# Design review: a nanobody against a DUF1450 protein

The target is a DUF1450 domain-containing protein from Bacillales.

Target sequence: MKNLLSKVFSKKAKIQIEFCQNNLDRFLNEQTVADYGKFLSNPRIQYKEYECLSECKLCKKTPYAKVNGQIMSGEDSQDLLNQLHDELK

Starting nanobody (VHH), numbered sequentially along the chain: EVQLVESGGGLVQPGRSLTLSCAASGFNIILAVMGWYRQAPGKQRELVAAIGAFKTDYADSVKGRFTISRDNAKNSIYLQMNSLRPEDTALYYCALSSKRSLSSLSDGYAYWGQGTQVTVSS

Folding the sequences together gives this model.
């Protein structure tokens, strides 16, 4: 029964979130830029942008992020943000 | 309510430096695209410098002399102006884009500051 100690370490660890710059530029609008900014200001989040995350097909089709190395995509920027919020739960 | 407040303008001699500041409130700037514009008497307002989260761009007339920067913790951007010239004299405005792309900075901004005057006397 070490689940609690594991969760304590996980809650102290930061969550790495990486975006493709062109993906953000393509899919964020004024409202979601504001909402993403508020979300990313959370001190648990390590936020980075790169010119390329090696997902060129996905980058043109839908908003996405890498969360701790795993691809997460949404139908739109609000849907992706909702999924990102769930990662903090 | 989004507000942008510029400061740091003044009267300086050619060759000197100034730092302009723009503090934003009512909007977290971490992903925003912001810029500095200037308007000299009798001229149209022109883009001086733009900054996104990890990108910057400059007007040709200021490259190498001006540096735009951001401090997300203070929700602010800055314009370091070195080697000032009389032609840099203008009212300097901070702006926040309604769109994320740096290339759209000239298409329209949702929010503007009131401006801070920079005067470089010869």
């Amino acid at each position: 029964m070490k689940n609690l100690l594991s969760k304590v370490f996980s809650k102290k660890a930061k969550i790495q979130i990486e975006f493709c710059q062109n993906n953000l530029d393509r899919f964020l609008n004024e409202q979601t830029v504001a909402d993403y900014g508020k979300f990313l200001s959370n001190p648990r989040i390590q936020y980075k942008e790169y010119e390329c995350l090696s997902e060129c097909k996905l980058c043109k089709k839908t908003p996405y992020a890498k969360v701790n190395g795993q691809i997460m995509s949404g139908e739109d920027s609000q849907d992706l943000l909702n999924q990102l919020h769930d990662e903090l739960k | 309510e989004v507000q942008l407040v510029e400061s740091g303008g003044g009267l300086v001699q050619p060759g000197r430096s100034l730092t302009l500041s723009c503090a934003a409130s009512g909007f977290n700037i971490i992903l925003a695209v912001m810029g500095w514009y200037r308007q000299a008497p009798g001229k149209q307002r022109e883009l001086v410098a733009a900054i996104g989260a990890f990108k910057t761009d400059y007007a040709d007339s200021v490259k190498g002399r001006f540096t735009i920067s951001r401090d997300n913790a203070k929700n602010s951007i800055y314009l370091q102006m070195n080697s000032l010239r009389p032609e840099d004299t203008a009212l300097y405005y901070c702006a926040l884009s309604s769109k994320r792309s740096l290339s759209s900075l000239s298409d329209g901004y949702a929010y503007w500051g009131q401006g801070t005057q920079v005067t470089v006397s010869s």

All structures and outcomes here are computational predictions, assessed at the binding interface, and none is measured.

## 1. F27D+L31Y

Both substitutions fall in the binder's CDR1, where Phe27 rests on target Val33 and Ala34, and Leu31 on target Tyr36, Leu40 and Tyr47. Predicted affinity is lower than for the starting design, which remains the parent. The variant has no reliably modelled position on the target. A charge at 27 or a larger, more polar group at 31 may suit this hydrophobic surface poorly.

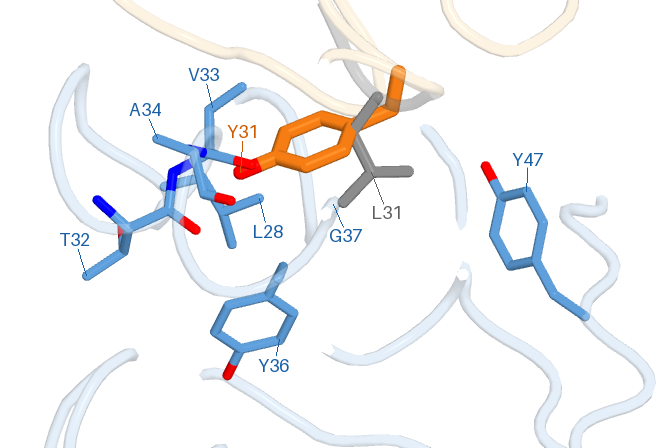
L31Y is overlaid on the parent's pose, with the old side chain gray, the new one orange, and target residues including Tyr36 and Tyr47 blue. Dashes in these pictures mark polar contacts in a single prediction; some don't hold up in repeat predictions, and the text doesn't count them.

## 2. A32F+Y111N

Ala32 in CDR1 grazes target Val33, while Tyr111 in CDR3 hydrogen-bonds to target Glu30. The pair gives much lower predicted affinity. No dependable complex emerges, so crowding at 32 and lost reach at 111 are only possible explanations.

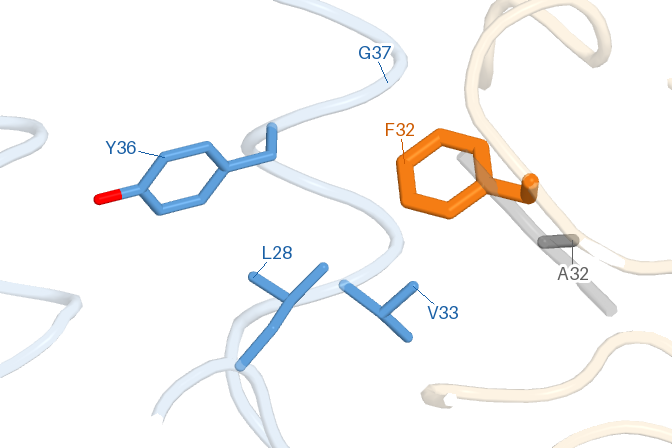
A32F is shown with target Leu28, Val33 and Tyr36.

## 3. L31F+A110Y

Aromatic rings replace binder Leu31, which lies against target Tyr36, Leu40 and Tyr47, and CDR3's Ala110, which has no consistent target contact. This variant is lower in predicted affinity, and its placement is uncertain. Phenylalanine keeps position 31 hydrophobic, so if that substitution is responsible, shape or size is the likely problem.

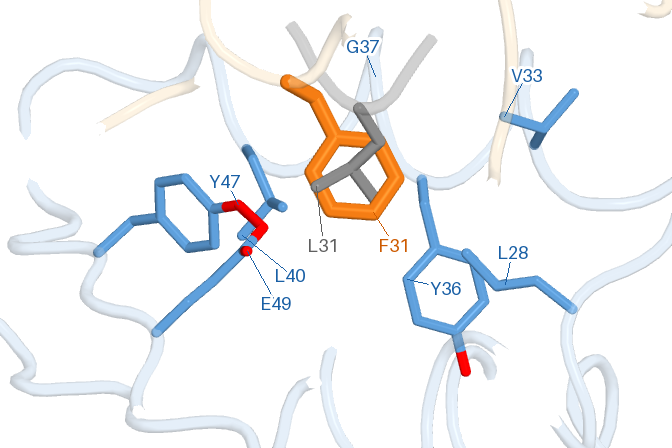
L31F appears beside target Tyr36, Leu40 and Tyr47.

## 4. A53Y+Y111F

Ala53 in CDR2 has only marginal contact with target Tyr47 and Glu49, and binder Tyr111 has its hydrogen bond to target Glu30. With both replaced, predicted affinity is far lower. The new contacts cannot be assigned reliably. Losing the hydroxyl at 111 could remove a polar anchor, and tyrosine may fit poorly at 53.

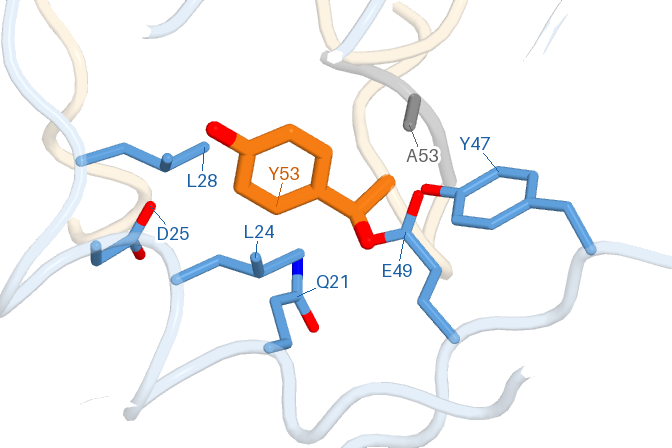
A53Y is drawn with target Asp25, Tyr47 and Glu49.

## 5. F27D+F54Y

Two binder phenylalanines change: Phe27, which covers target Val33 and Ala34, and Phe54 in CDR2, which leans on target Glu49. The result is much lower predicted affinity, without a convincing bound arrangement. Both variants containing F27D fare poorly, which casts suspicion on aspartate against a nonpolar patch, though neither isolates it.

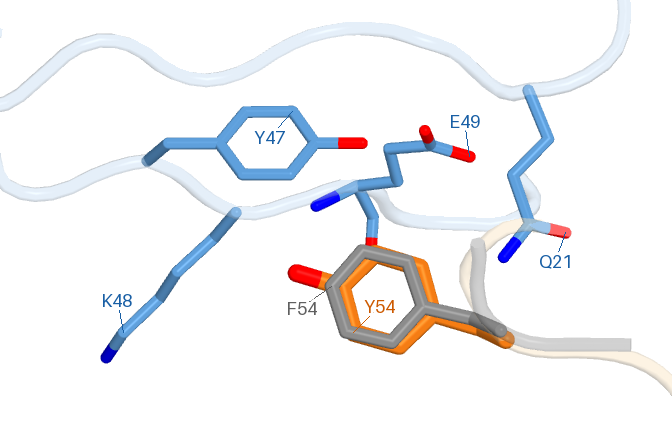
F54Y is overlaid on the parent's pose near target Gln21, Lys48 and Glu49.

## 6. F54I+S101R

In the parent, Phe54 contacts target Glu49, and Ser101 in CDR3 only brushes target Asp25. Predicted affinity is about the same, and the parent is retained.

Binder Ile54 meets target Gln21, Glu49 and Tyr50, while Arg101 finds no steady partner. Binder Ala53 now rests against target Glu49 and binder Lys55 forms a salt bridge with target Glu51, but binder Arg100 loses its packing against target Asp25. These shifts may offset one another, and an aromatic ring seems unnecessary at 54.

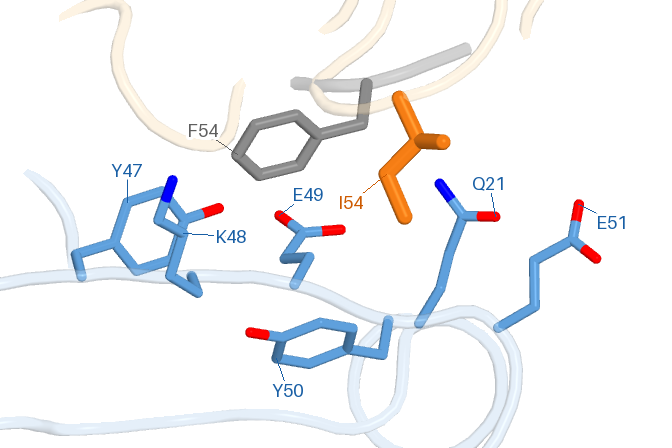
F54I is shown with target Gln21, Glu49, Tyr50 and Glu51.

## 7. I30W+F54K

Tryptophan replaces CDR1's Ile30, which touches target Gly37, Leu40 and Tyr47, and lysine replaces binder Phe54 beside target Glu49. Predicted affinity comes out far lower. The complex is too uncertain to interpret, although the bulky indole may not fit the space that isoleucine occupies.

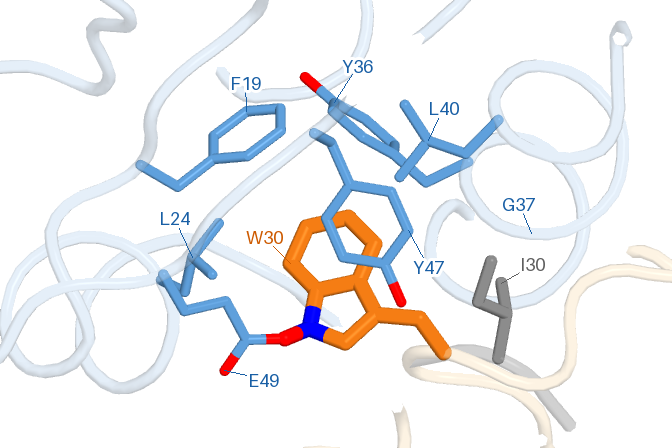
I30W appears with target Gly37, Leu40 and Tyr47.

## 8. A53S+F54K

These substitutions are neighbours in CDR2, where Ala53 skims target Tyr47 and Glu49 and Phe54 lies against that same glutamate. Predicted affinity is higher, and this variant becomes the parent.

Binder Ser53 hydrogen-bonds to target Glu49, and binder Lys54 rests against target Gln21. A hydroxyl and a positive charge plausibly suit this polar, acidic region, but their contributions cannot be separated. Since F54K is tolerated here, I30W is the likelier cause of the loss in variant 7.

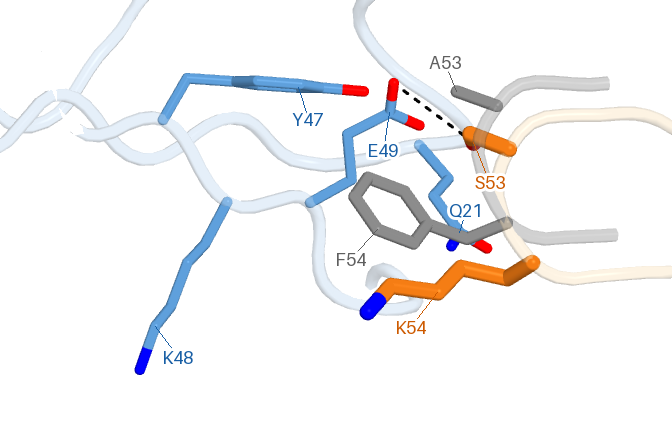
A53S+F54K is drawn with target Gln21, Tyr47 and Glu49.

## 9. R100S

Arg100 in CDR3 lies along target Leu24, Asp25 and Val33 and forms salt bridges with target Asp25 and Glu49. Serine here makes predicted affinity much lower and leaves no trustworthy binding mode. This single substitution shows that the arginine matters in the model, probably because its length and charge engage two acidic side chains at once.

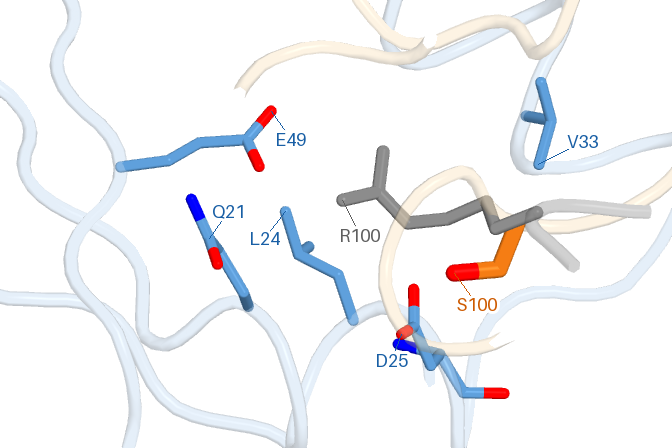
R100S is overlaid on the parent's pose beside target Leu24, Asp25 and Glu49.

## 10. N28D+I30H

In CDR1, Asn28 sits against target Gly37, and Ile30 against target Leu40 and Tyr47. The variant has far lower predicted affinity and cannot be placed with confidence. Aspartate adds a charge and removes a hydrogen-bond donor, while histidine brings a polar ring to a hydrophobic surface. Either could be costly.

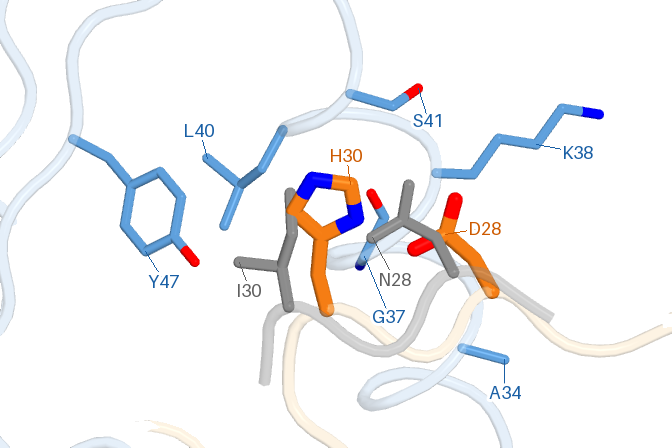
N28D+I30H is shown with target Gly37, Leu40 and Tyr47.

## 11. N28S+S53G

Smaller residues replace binder Asn28, next to target Gly37, and binder Ser53, the hydrogen-bond partner of target Glu49. Together they leave predicted affinity much lower, with the bound geometry unresolved. Glycine cannot make serine's side-chain bond and may loosen CDR2, though shortening residue 28 could matter as much.

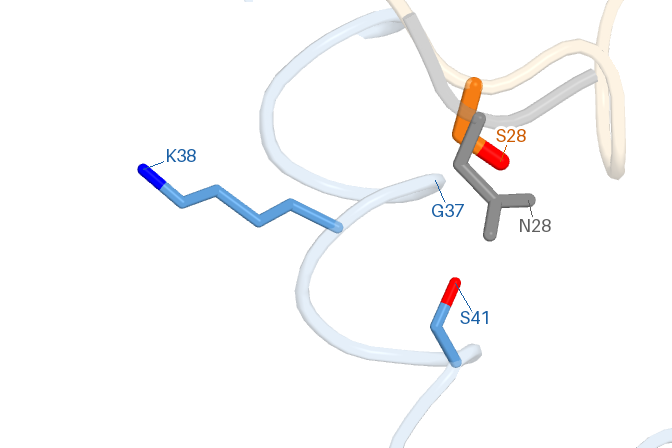
N28S appears beside target Gly37, Lys38 and Ser41.

## 12. I30S

Serine replaces binder Ile30, which contacts target Leu40 and Tyr47. This gives higher predicted affinity, and I30S is carried forward in the new parent.

Binder Ser30 still touches target Tyr47. Elsewhere, framework Val2 reaches target Lys38, binder Phe27 gains contact with target Gly37, and the backbone of binder Asn28 hydrogen-bonds to that glycine's backbone. Binder Lys54 loses its packing against target Gln21. The smaller residue probably lets CDR1 settle closer to the target helix: a side chain can make contacts of its own while obstructing better ones nearby.

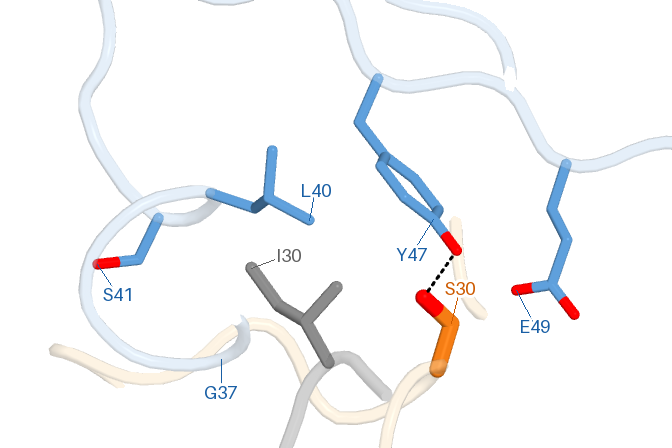
I30S is drawn with target Gly37, Leu40 and Tyr47.

## 13. F27Y+N28D

Binder Phe27 now lies across target Ala34, Gly37 and Lys38. Binder Asn28 hydrogen-bonds to the target backbone at Gly37 and Leu40 and touches target Leu40 and Tyr47. Changing both yields far lower predicted affinity and no credible pose. Aspartate may be unable to replace the amide's bond to the target backbone, which would also fit the other losses involving position 28, but the added hydroxyl at 27 could contribute.

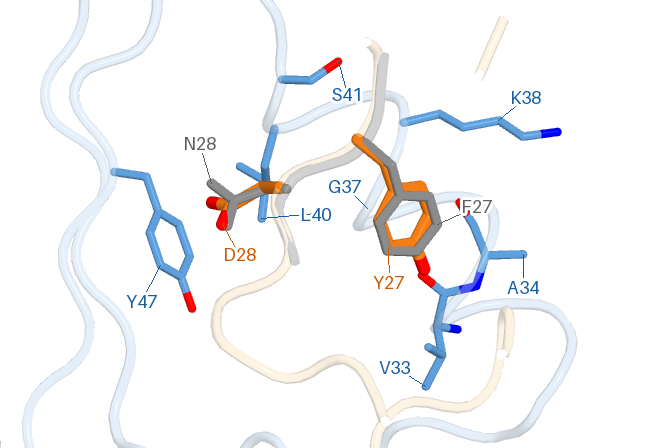
F27Y+N28D is overlaid on the parent's pose near target Ala34, Gly37, Lys38 and Leu40.

## 14. L31K

Binder Leu31 nestles among target Tyr36, Gly37, Leu40 and Tyr47. With lysine in its place, predicted affinity is much lower. Although the modelled complex is unreliable, the likely penalty is burying a charge in a hydrophobic patch. The earlier variants with aromatic rings here are also consistent with a preference for leucine.

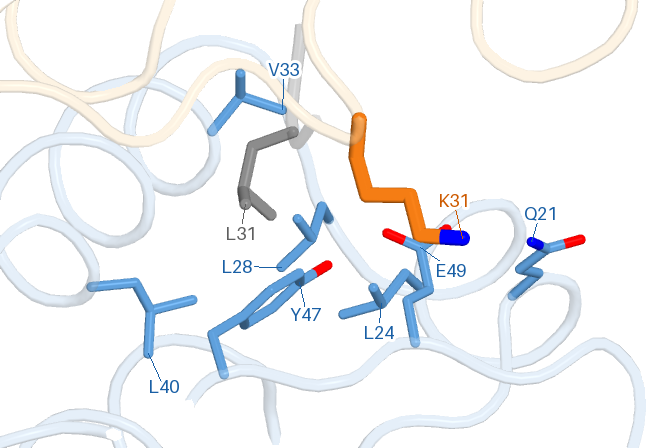
L31K is overlaid on the parent's pose with target Val33, Leu40 and Tyr47.

## 15. F27L+K99H

Binder Phe27 spans target Ala34, Gly37 and Lys38, while Lys99 in CDR3 lies against target Glu30 and forms a salt bridge with it. Predicted affinity is far lower than the parent's.

Binder Leu27 keeps target Ala34 and Gly37 but misses Lys38, and binder His99 touches target Glu30 without the salt bridge. Binder Lys54 also loses its bridge to target Asp25. Binder Leu31 trades target Gly37 and Tyr47 for Val33, and binder Asn28 gains target Ser41. Weaker charge pairing and shifted CDR1 packing may both contribute.

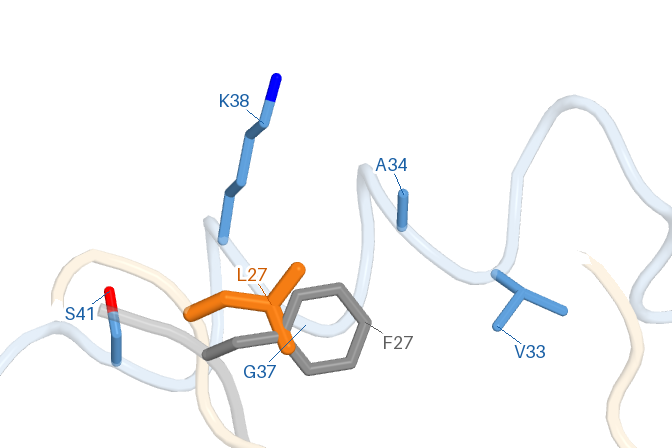
F27L is shown with target Ala34, Gly37 and Lys38.

## 16. K54R

In this parent, Lys54 hydrogen-bonds to target Asn22 and forms a salt bridge with target Asp25. Arginine leaves predicted affinity essentially unchanged, so lysine stays. Binder Arg54 makes the same interactions, suggesting that either long, positive side chain can serve.

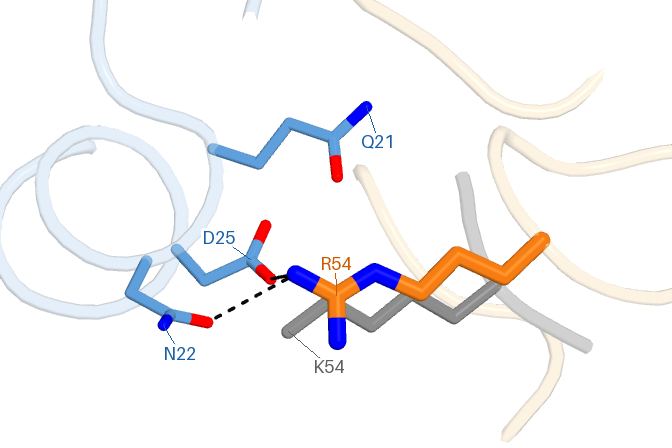
K54R appears with target Gln21, Asn22 and Asp25.

## 17. G26R+F27L

Gly26 in CDR1 hydrogen-bonds through its backbone to target Ser41, and its neighbour Phe27 covers target Ala34, Gly37 and Lys38. Much lower predicted affinity follows.

Binder Arg26 only grazes target Lys38 and Ser41, and binder Leu27 retains just target Gly37. Binder Lys54 switches its salt bridge from target Asp25 to Glu51, and binder Asn28 gains target Ser41. Binder Leu31 loses target Gly37, and binder Tyr111 loses a hydrogen bond to target Lys38. Both F27L variants cover less of the helix, which suggests that the ring matters, though losing glycine's flexibility may also distort the loop.

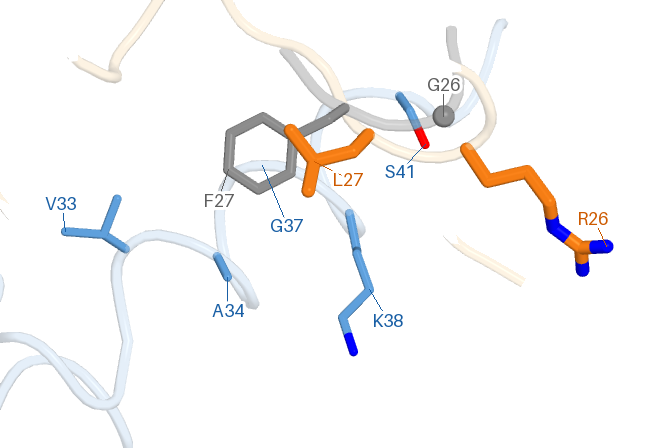
G26R+F27L is drawn with target Ala34, Gly37, Lys38 and Ser41.

## 18. S53H+S98N

Binder Ser53 now makes only glancing contact with target Asp25 and Glu49, as does CDR3's Ser98 with target Glu30 and Val33. Predicted affinity is higher for this pair, and the variant becomes the parent.

Binder His53 hydrogen-bonds to target Asp25, and binder Asn98 sits against target Glu30. Longer polar side chains appear to close gaps that the serines leave, although either substitution could account for most of the gain.

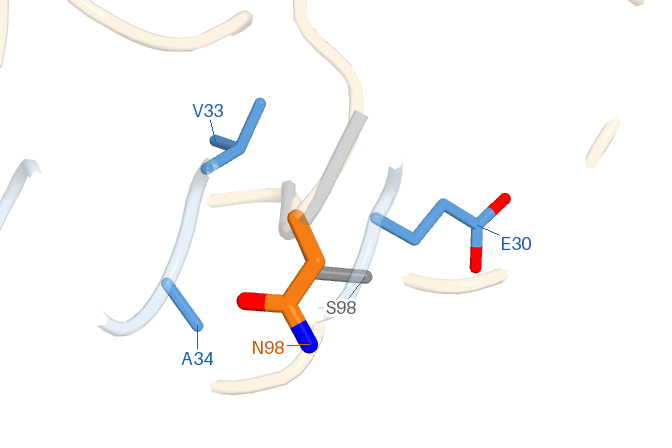
S98N is shown with target Glu30, Val33 and Ala34.

## 19. F27Y+S30L

Binder Phe27 rests on target Val33, Ala34 and Gly37, while binder Ser30 lightly touches target Tyr47 and Glu49. Predicted affinity is far lower, so the parent stands. No well-defined complex is predicted. Leucine may restore the obstruction that I30S seems to relieve, but F27Y also appears in an earlier loss and may share the responsibility.

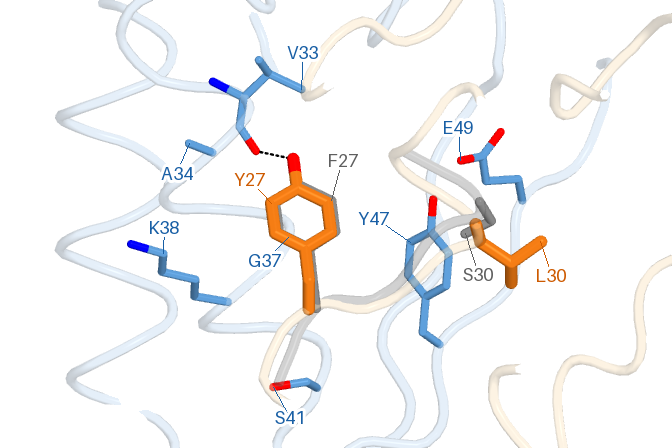
F27Y+S30L is overlaid on the parent's pose near target Val33, Ala34, Gly37 and Tyr47.

## The resulting design and the target's preferences

The best design is variant 18, which carries I30S+A53H+F54K+S98N relative to the start and has much higher predicted affinity, with a confidently modelled interface.

Final sequence: EVQLVESGGGLVQPGRSLTLSCAASGFNISLAVMGWYRQAPGKQRELVAAIGHKKTDYADSVKGRFTISRDNAKNSIYLQMNSLRPEDTALYYCALSNKRSLSSLSDGYAYWGQGTQVTVSS

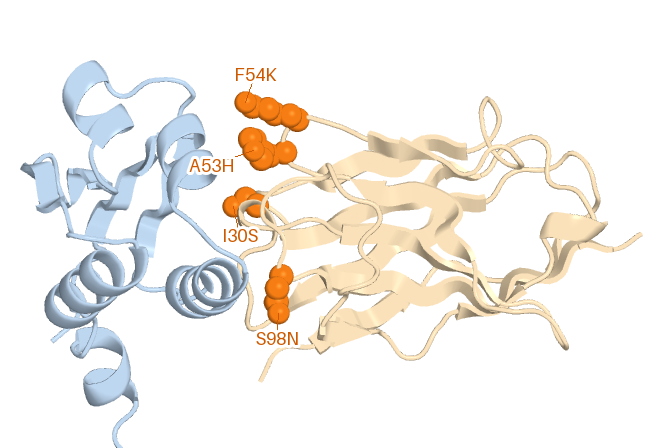
The whole final complex shows the target in pale blue and the binder in pale orange, with side chains that differ from the start as orange spheres.

Along the target's helical surface from Val33 to Ser41 and the nearby Tyr47, the predictions favor a closely fitting CDR1. The binder supplies phenylalanine at 27 and leucine at 31 for hydrophobic packing, Gly26 and Asn28 for hydrogen bonds involving backbone atoms, and a small serine at 30 that seems to let the loop approach. Binder Val2 and Tyr111 support this region by contacting target Lys38.

At the target's acidic residues, the predictions favor positive charges and polar side chains with enough reach. Binder Arg100 pairs with target Asp25 and Glu49, lysine or arginine at 54 with target Asp25, and binder Lys99 with target Glu30. Binder His53 and Asn98 add contacts to target Asp25 and Glu30, respectively.

The clearest things to avoid, each predicted from a single substitution, are lysine at binder position 31 and cutting Arg100 down to serine. Paired substitutions argue more tentatively against bulk at 30 or 32, aromatic rings at 31, and replacing the binder's Gly26, Phe27, Asn28, Lys99 or Tyr111.